The target is the nickel uptake substrate-specific transmembrane region from Bremerella.

Target sequence: MRYMIVLAICICGCAESASDGPSRYQISGEVLLNGKPVVAGTVQFEPDASQGNRGPMAIAEIHEGRYETDYGKGVVGGPQKIIIEAFDGNGEPGTSTMLGRPIPGGPFRTRADIPKENGTFDISVQS

Starting minibinder sequence: DDDDYFDFDDFRRYYARLYGRDRGRRISYRDFLDFVDSQWDPETARRYRRRLRRYYRRHPEEFAQ

Every structure and outcome here comes from computation, with nothing measured in an assay.

How do Asp10→Ala and Arg23→Gly, made together in the starting binder, rate for predicted binding?

Harmful, most likely, so the starting design remains the incumbent, the best so far and the base for the next mutant. Asp10, in helix 1, forms a salt bridge with target Lys73, while loop residue Arg23 only grazes target Met98. The mutant cannot be placed reliably on the target. The lost charge pair or a looser loop could be responsible.

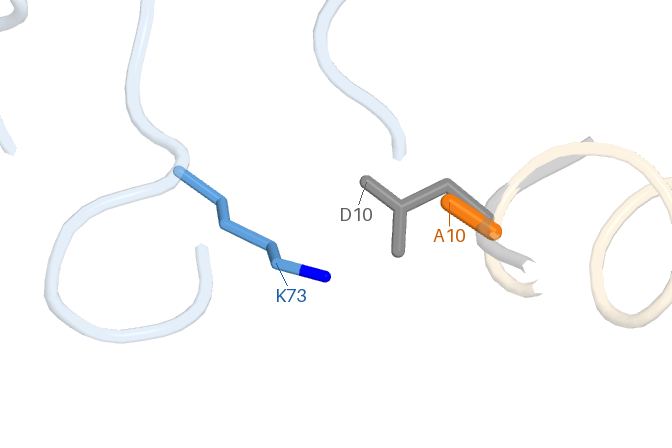
Asp10→Ala beside target Lys73, with the mutant laid onto the earlier pose, the old side chain gray, the new one orange and the target blue. These views use one predicted model apiece and draw its polar contacts as dashes; some don't hold up in repeat predictions, and the text doesn't count them.

With Phe32→Tyr, is the binder predicted to become less sticky toward the target?

Yes, less sticky, and the edit is dropped. Phe32, in helix 2, has no lasting contact with the target, yet adding a hydroxyl leaves the binding arrangement uncertain. The contacts do not explain why.

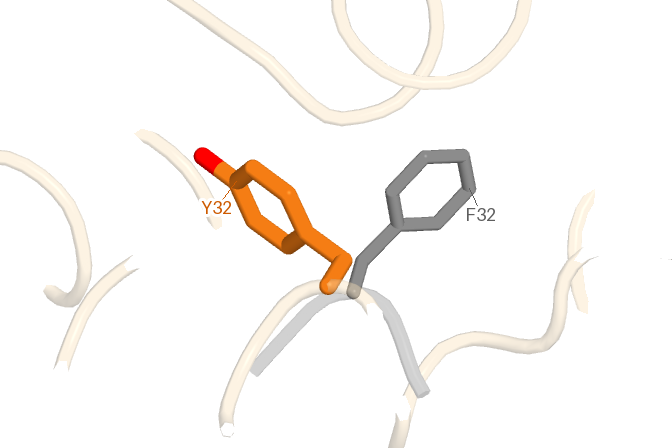
Phe32→Tyr laid onto the earlier pose, with no target residue near enough to draw.

Is the Arg17→Leu mutant worth pursuing for binding?

Yes, it is predicted to bind far better and becomes the incumbent. Arg17, in helix 1, lies against target Thr42, Glu61 and Leu99 and forms a salt bridge with Glu61. Leucine keeps only the packing with Thr42 and Glu61. Binder Arg13 now reaches target Ile59, while binder Tyr14 and Tyr48 leave target Thr42 and Met57, respectively. A nonpolar side chain seems to suit this patch of strands better than a long, charged one, even at the price of a salt bridge.

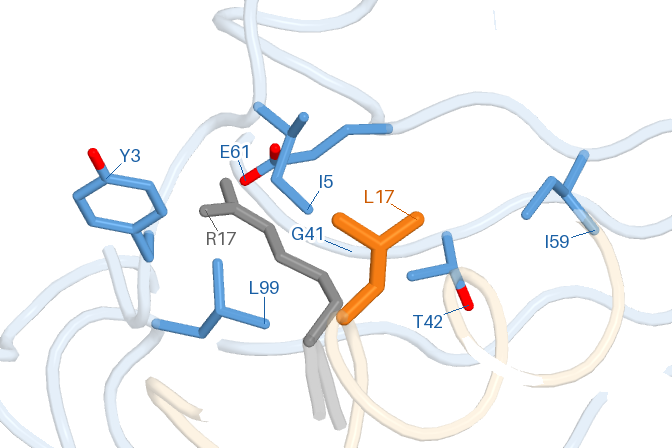
Arg17→Leu among target residues including Thr42, Ile59, Glu61 and Leu99.

How does Arg47→Lys rate as a change to predicted binding?

Neutral, most likely, so the incumbent keeps Arg47. Either side chain reaches from helix 3 to form a salt bridge with target Glu46, which suggests that the positive charge matters more than the group carrying it. Binder Asp10 loses its packing against target Lys73 at no evident cost.

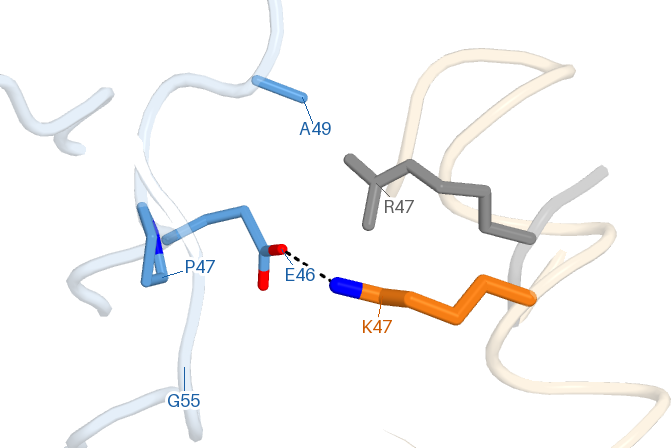
Arg47→Lys with target Glu46, Pro47, Ala49 and Gly55.

Does Gly20→Tyr loosen the binder's predicted hold on the target?

Yes, greatly, and Gly20 stays. This loop glycine just brushes target Ser96. Tyrosine rests against target Met98, but the binder shifts and its Trp40 loses a hydrogen bond to target Gln44. The loop may need glycine's small size or backbone freedom to seat the rest of the interface.

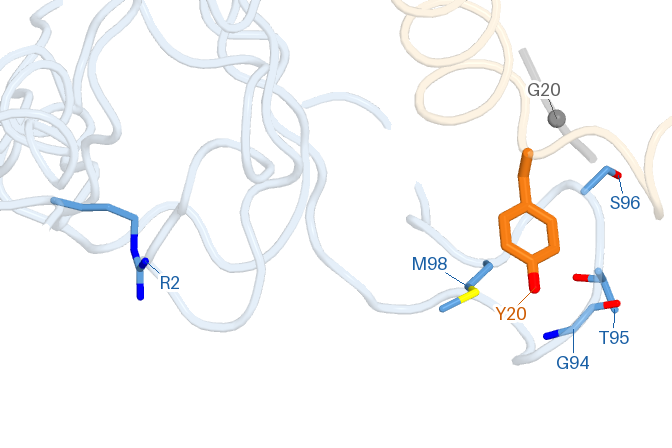
Gly20→Tyr near target Arg2, Gly94, Thr95, Ser96 and Met98.

Is Leu18→Trp worth taking forward?

No, it is predicted to bind far worse. In the incumbent, Leu18 of helix 1 nestles among target Thr42, Glu85 and Phe87. With tryptophan, no dependable placement of the binder emerges. The indole is probably too bulky for a space that accommodates leucine.

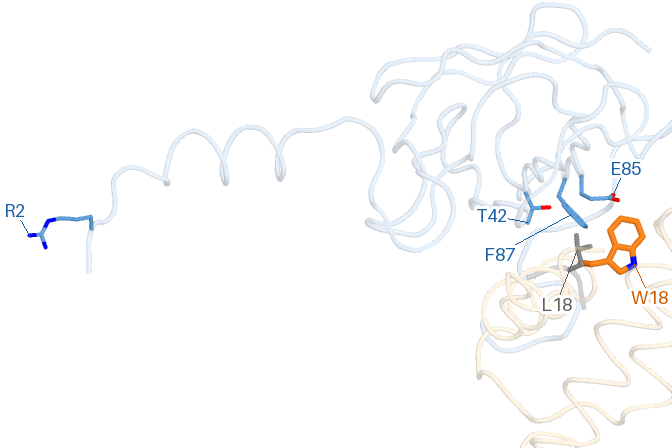
Leu18→Trp with target Arg2, Thr42, Glu85 and Phe87.

How would you rate the effect of Gln39→Asn on modelled binding?

Most likely harmful, so Gln39 is retained. From helix 2, it makes a hydrogen bond to target Glu85 and a backbone hydrogen bond with target Arg109. Asparagine has the same amide on a shorter stalk and hardly reaches Glu85, so length appears to matter. Binder Tyr14 regains target Thr42, but the losses include binder Trp40's hydrogen bond to target Gln44 and binder Thr44's packing against target Glu46.

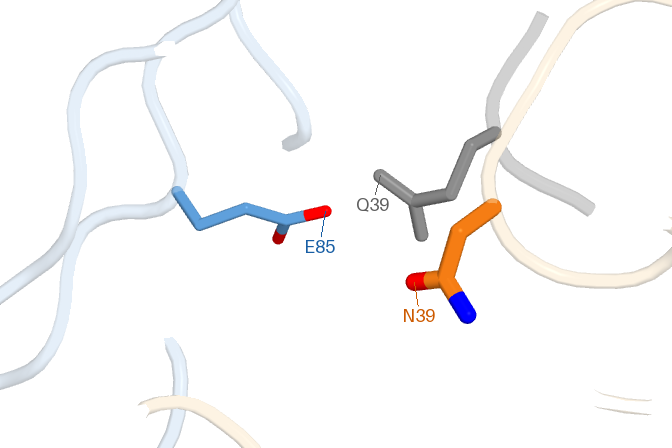
Gln39→Asn beside target Glu85.

With Leu17→Thr, is the binder expected to become less sticky?

Yes, less sticky, and the incumbent keeps leucine. Threonine still meets target Thr42 and Glu61, but binder Arg13 parts from target Ile59, and binder Leu18 from target Thr42. Being shorter, more polar and less at home in a helix, threonine may support its neighbours less well.

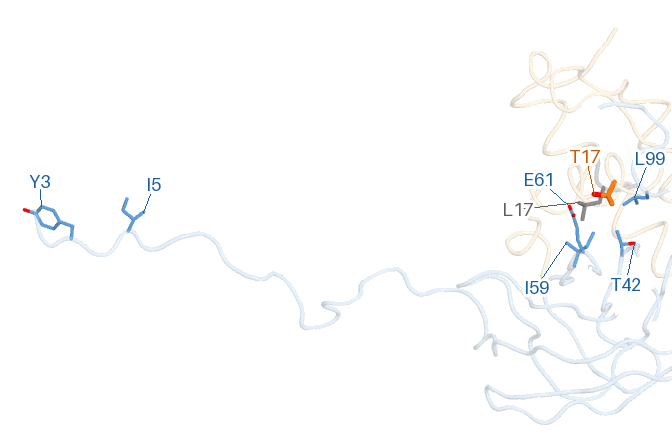
Leu17→Thr among target residues including Thr42, Ile59, Glu61 and Leu99.

Is a mutant carrying Asp7→Leu and Arg23→Tyr worth pursuing?

No, its computed binding is far worse, and its position on the target is uncertain. Loop residue Asp7 forms a salt bridge with target Lys73, which leucine cannot do, while Arg23 has no stable target contact in the incumbent. Losing the charge pair is a plausible cause, but the effects of the two edits cannot be separated.

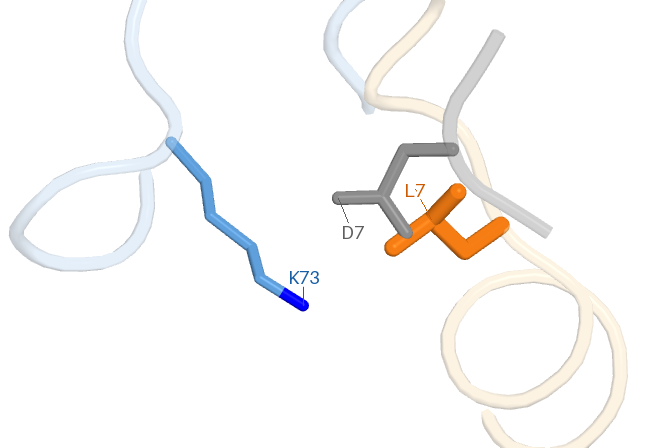
Asp7→Leu beside target Lys73.

How does Tyr14→Ser rate for predicted binding?

Harmful, most likely, so Tyr14 stays. Its ring extends from helix 1 across target Gln44 and Ile59, whereas serine only skims those residues and target Thr42. Binder Gln39 gains a hydrogen bond to target Gln44 as binder Trp40 loses its own and picks up target Ile83. That rearrangement apparently fails to replace the surface the ring covered.

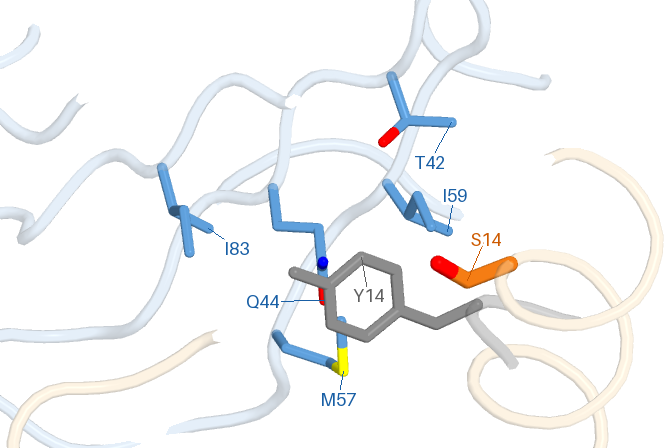
Tyr14→Ser with target Thr42, Gln44, Met57, Ile59 and Ile83.

Does Trp40→Ile make the binder less sticky in the prediction?

Yes, far less, and the edit is discarded. Loop residue Trp40 both lies against target Gln44 and hydrogen-bonds to it. Isoleucine, smaller and without a side-chain donor, scarcely meets it. Hydrogen bonds from binder Gln39 to target Arg109 and binder Thr44 to target Lys81 also disappear. New contacts, including a salt bridge from binder Glu43 to target Lys81, do not compensate, suggesting that the indole helps organize this region.

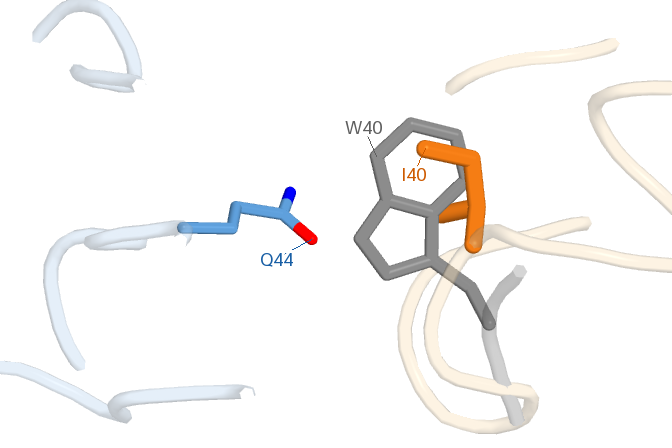
Trp40→Ile beside target Gln44, with the old binder laid onto the new pose.

Is Phe11→Glu worth keeping for binding?

No, it is predicted to bind far worse. Either residue contacts target Met57 from helix 1, but a carboxylate is probably a poor substitute for an aromatic ring beside that nonpolar side chain. Despite some new packing elsewhere, binder Trp40 and Tyr48 lose their hydrogen bonds to target Gln44 and Glu46, respectively, and binder Arg13 leaves target Ile59.

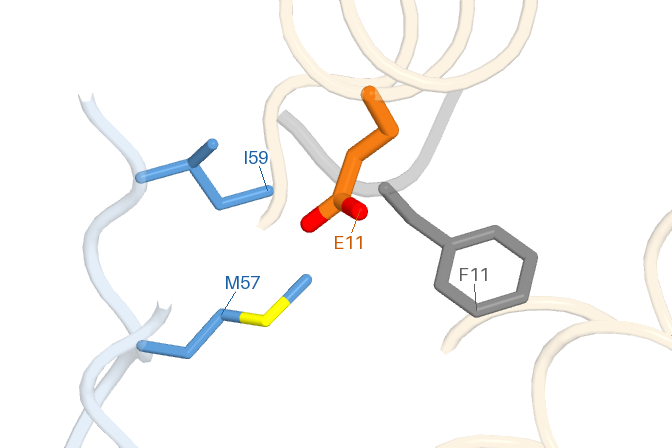
Phe11→Glu with target Met57 and Ile59.

How would you rate Tyr5→Phe as a change to modelled binding?

Beneficial, most likely, and this mutant becomes the incumbent, carrying Leu17 with it. Loop residue Tyr5 lies along target loop residues Pro22, Gly55 and Pro56. Phenylalanine keeps those contacts and adds packing against target Arg54. The ring seems to be the useful part, and it may settle more closely without the hydroxyl.

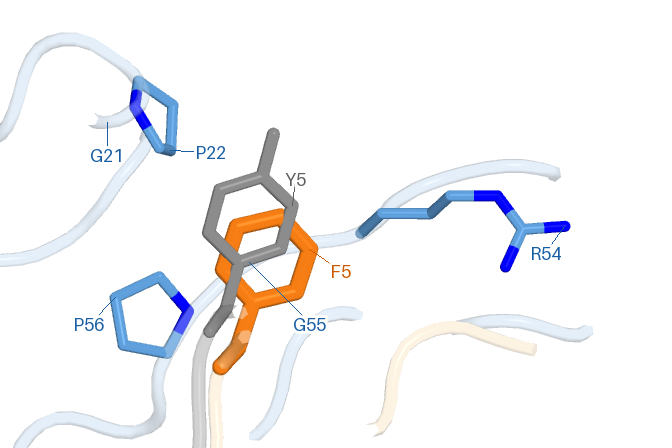
Tyr5→Phe with target Gly21, Pro22, Arg54, Gly55 and Pro56.

On this new incumbent, does Phe32→Tyr weaken the predicted hold?

Yes, by a wide margin, so Phe32 remains. As before, it has no persistent target contact, and the mutant has no trustworthy placement. The hydroxyl might disturb the binder's own fold around helix 2, but the interface contacts offer no explanation.

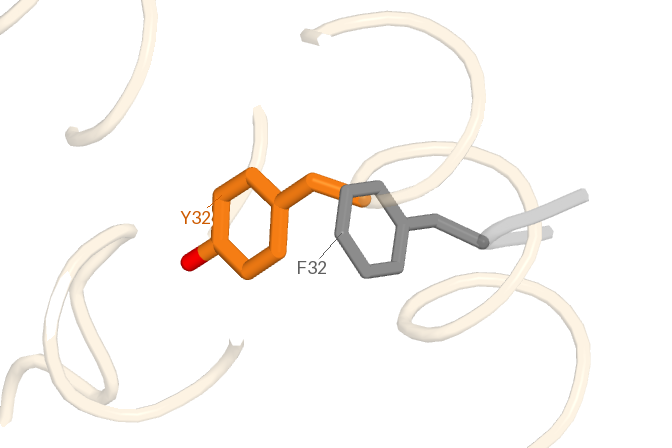
Phe32→Tyr, with no target residue close enough to show.

Is the Arg13→Asp mutant worth pursuing?

No, it is expected to bind far worse. In the incumbent, Arg13 of helix 1 runs along target Ile59 and forms a salt bridge with target Asp70. Aspartate holds no contact with the target. It is probably too short to cover Ile59, and its charge would tend to repel Asp70.

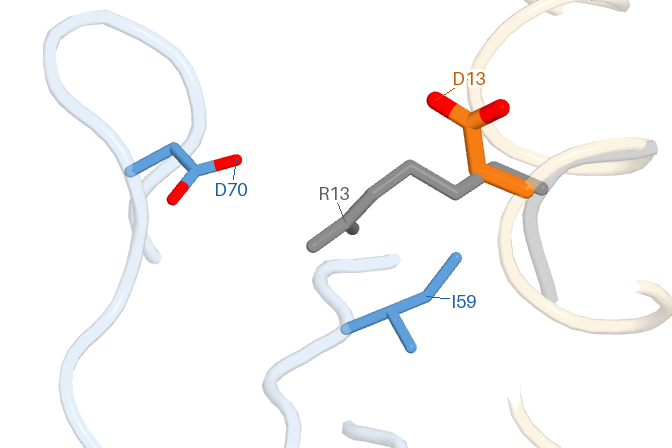
Arg13→Asp with target Ile59 and Asp70.

Taken together, how do Ile27→Ser and Arg51→Gln rate for predicted binding?

Most likely beneficial, and both enter the incumbent. Loop position 27 has no regular target contact before or after, and Arg51, in helix 3, has only a glancing one with target Glu46, which glutamine gives up. Binder Trp40 now lies against target Glu46 and hydrogen-bonds to it, while binder Asp10 moves its packing from target Lys73 to Met57. The benefit looks indirect, and neither edit can be credited alone.

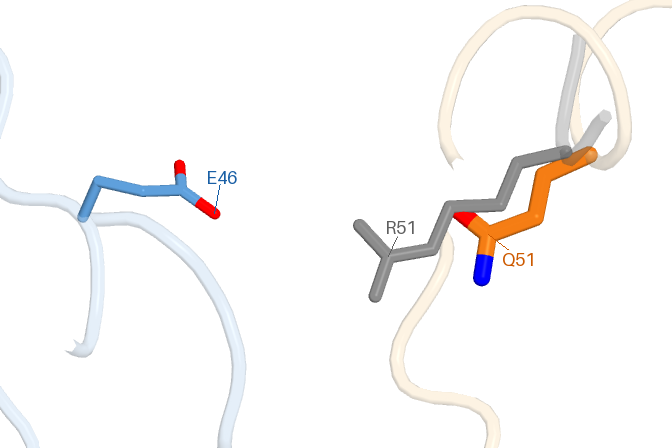
Arg51→Gln near target Glu46.

With Gln39→Asn in this incumbent, does the modelled binder become less sticky?

Yes, far less sticky, and glutamine is kept. Its hydrogen bonds with target Glu85 and Arg109 give way to faint contact with target Ile83 and Glu85. Binder Trp40 and Thr44 lose their hydrogen bonds to target Gln44 and Lys81, and binder Asp10 leaves target Met57. Again, the shorter amide seems unable to sustain the surrounding polar network.

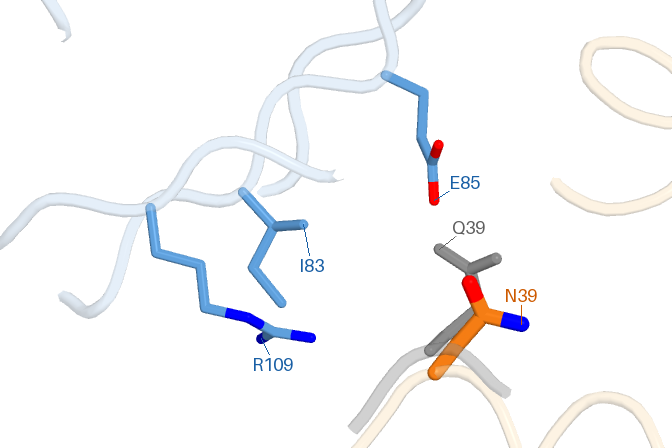
Gln39→Asn with target Ile83, Glu85 and Arg109.

Are Asp3→Gly and Leu18→Tyr worth taking forward together?

No, the mutant is predicted to bind far worse. Loop position 3 has no settled target contact in either form. Tyr18 keeps leucine's contact with target Glu85 but loses Thr42 and Phe87. Binder Arg13 gains a salt bridge with target Glu61, while the losses include binder Phe5's contact with target Arg54 and binder Trp40's hydrogen bond to target Gln44. A large ring fitting poorly at position 18 would agree with the tryptophan result, though Gly3 may contribute.

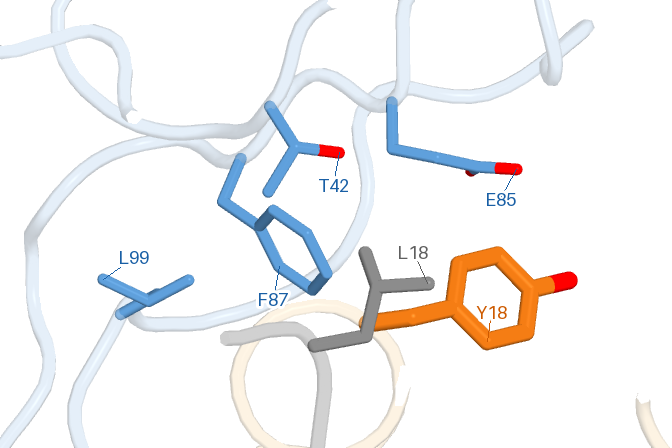
Leu18→Tyr with target Thr42, Glu85, Phe87 and Leu99.

The best design overall carries Tyr5→Phe, Arg17→Leu, Ile27→Ser and Arg51→Gln. It is predicted to bind far better than the starting design, through a confidently modelled interface.

Final sequence: DDDDFFDFDDFRRYYALLYGRDRGRRSSYRDFLDFVDSQWDPETARRYRRQLRRYYRRHPEEFAQ

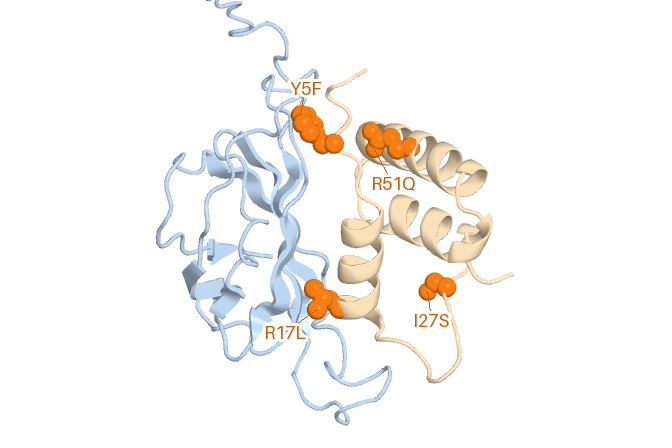
The whole final complex, with the target pale blue, the binder pale orange and the side chains that differ from the start as orange spheres.

The predictions favor a binder whose helix 1 covers the target's strands and adjoining loop with well-sized, largely nonpolar side chains: Phe11 on target Met57, Tyr14 across target Gln44 and Ile59, Leu17 against target Thr42 and Glu61, and Leu18 among target Thr42, Glu85 and Phe87. At binder position 5, they prefer phenylalanine to tyrosine against the loops holding target Pro22 and Pro56.

Around that packing, they favor polar groups with enough reach: binder Gln39 hydrogen-bonding with target Glu85 and Arg109, binder Trp40 with target Gln44 and Glu46, and binder Arg13 pairing with target Asp70. Arginine and lysine serve about equally at binder position 47, opposite target Glu46. Binder Asp7 and Asp10 appear worth keeping beside target Lys73, though each is changed only alongside another edit. Binder Asp41, Thr44 and Tyr48 add polar contacts around target Lys81 and Glu46, but are untested.

The predictions disfavor large rings at binder positions 18 and 20, negative charge at 11 and 13, and the smaller replacements tried for Tyr14, Leu17, Gln39 and Trp40. They also disfavor a hydroxyl on binder Phe32, even though that residue makes no lasting contact with the target.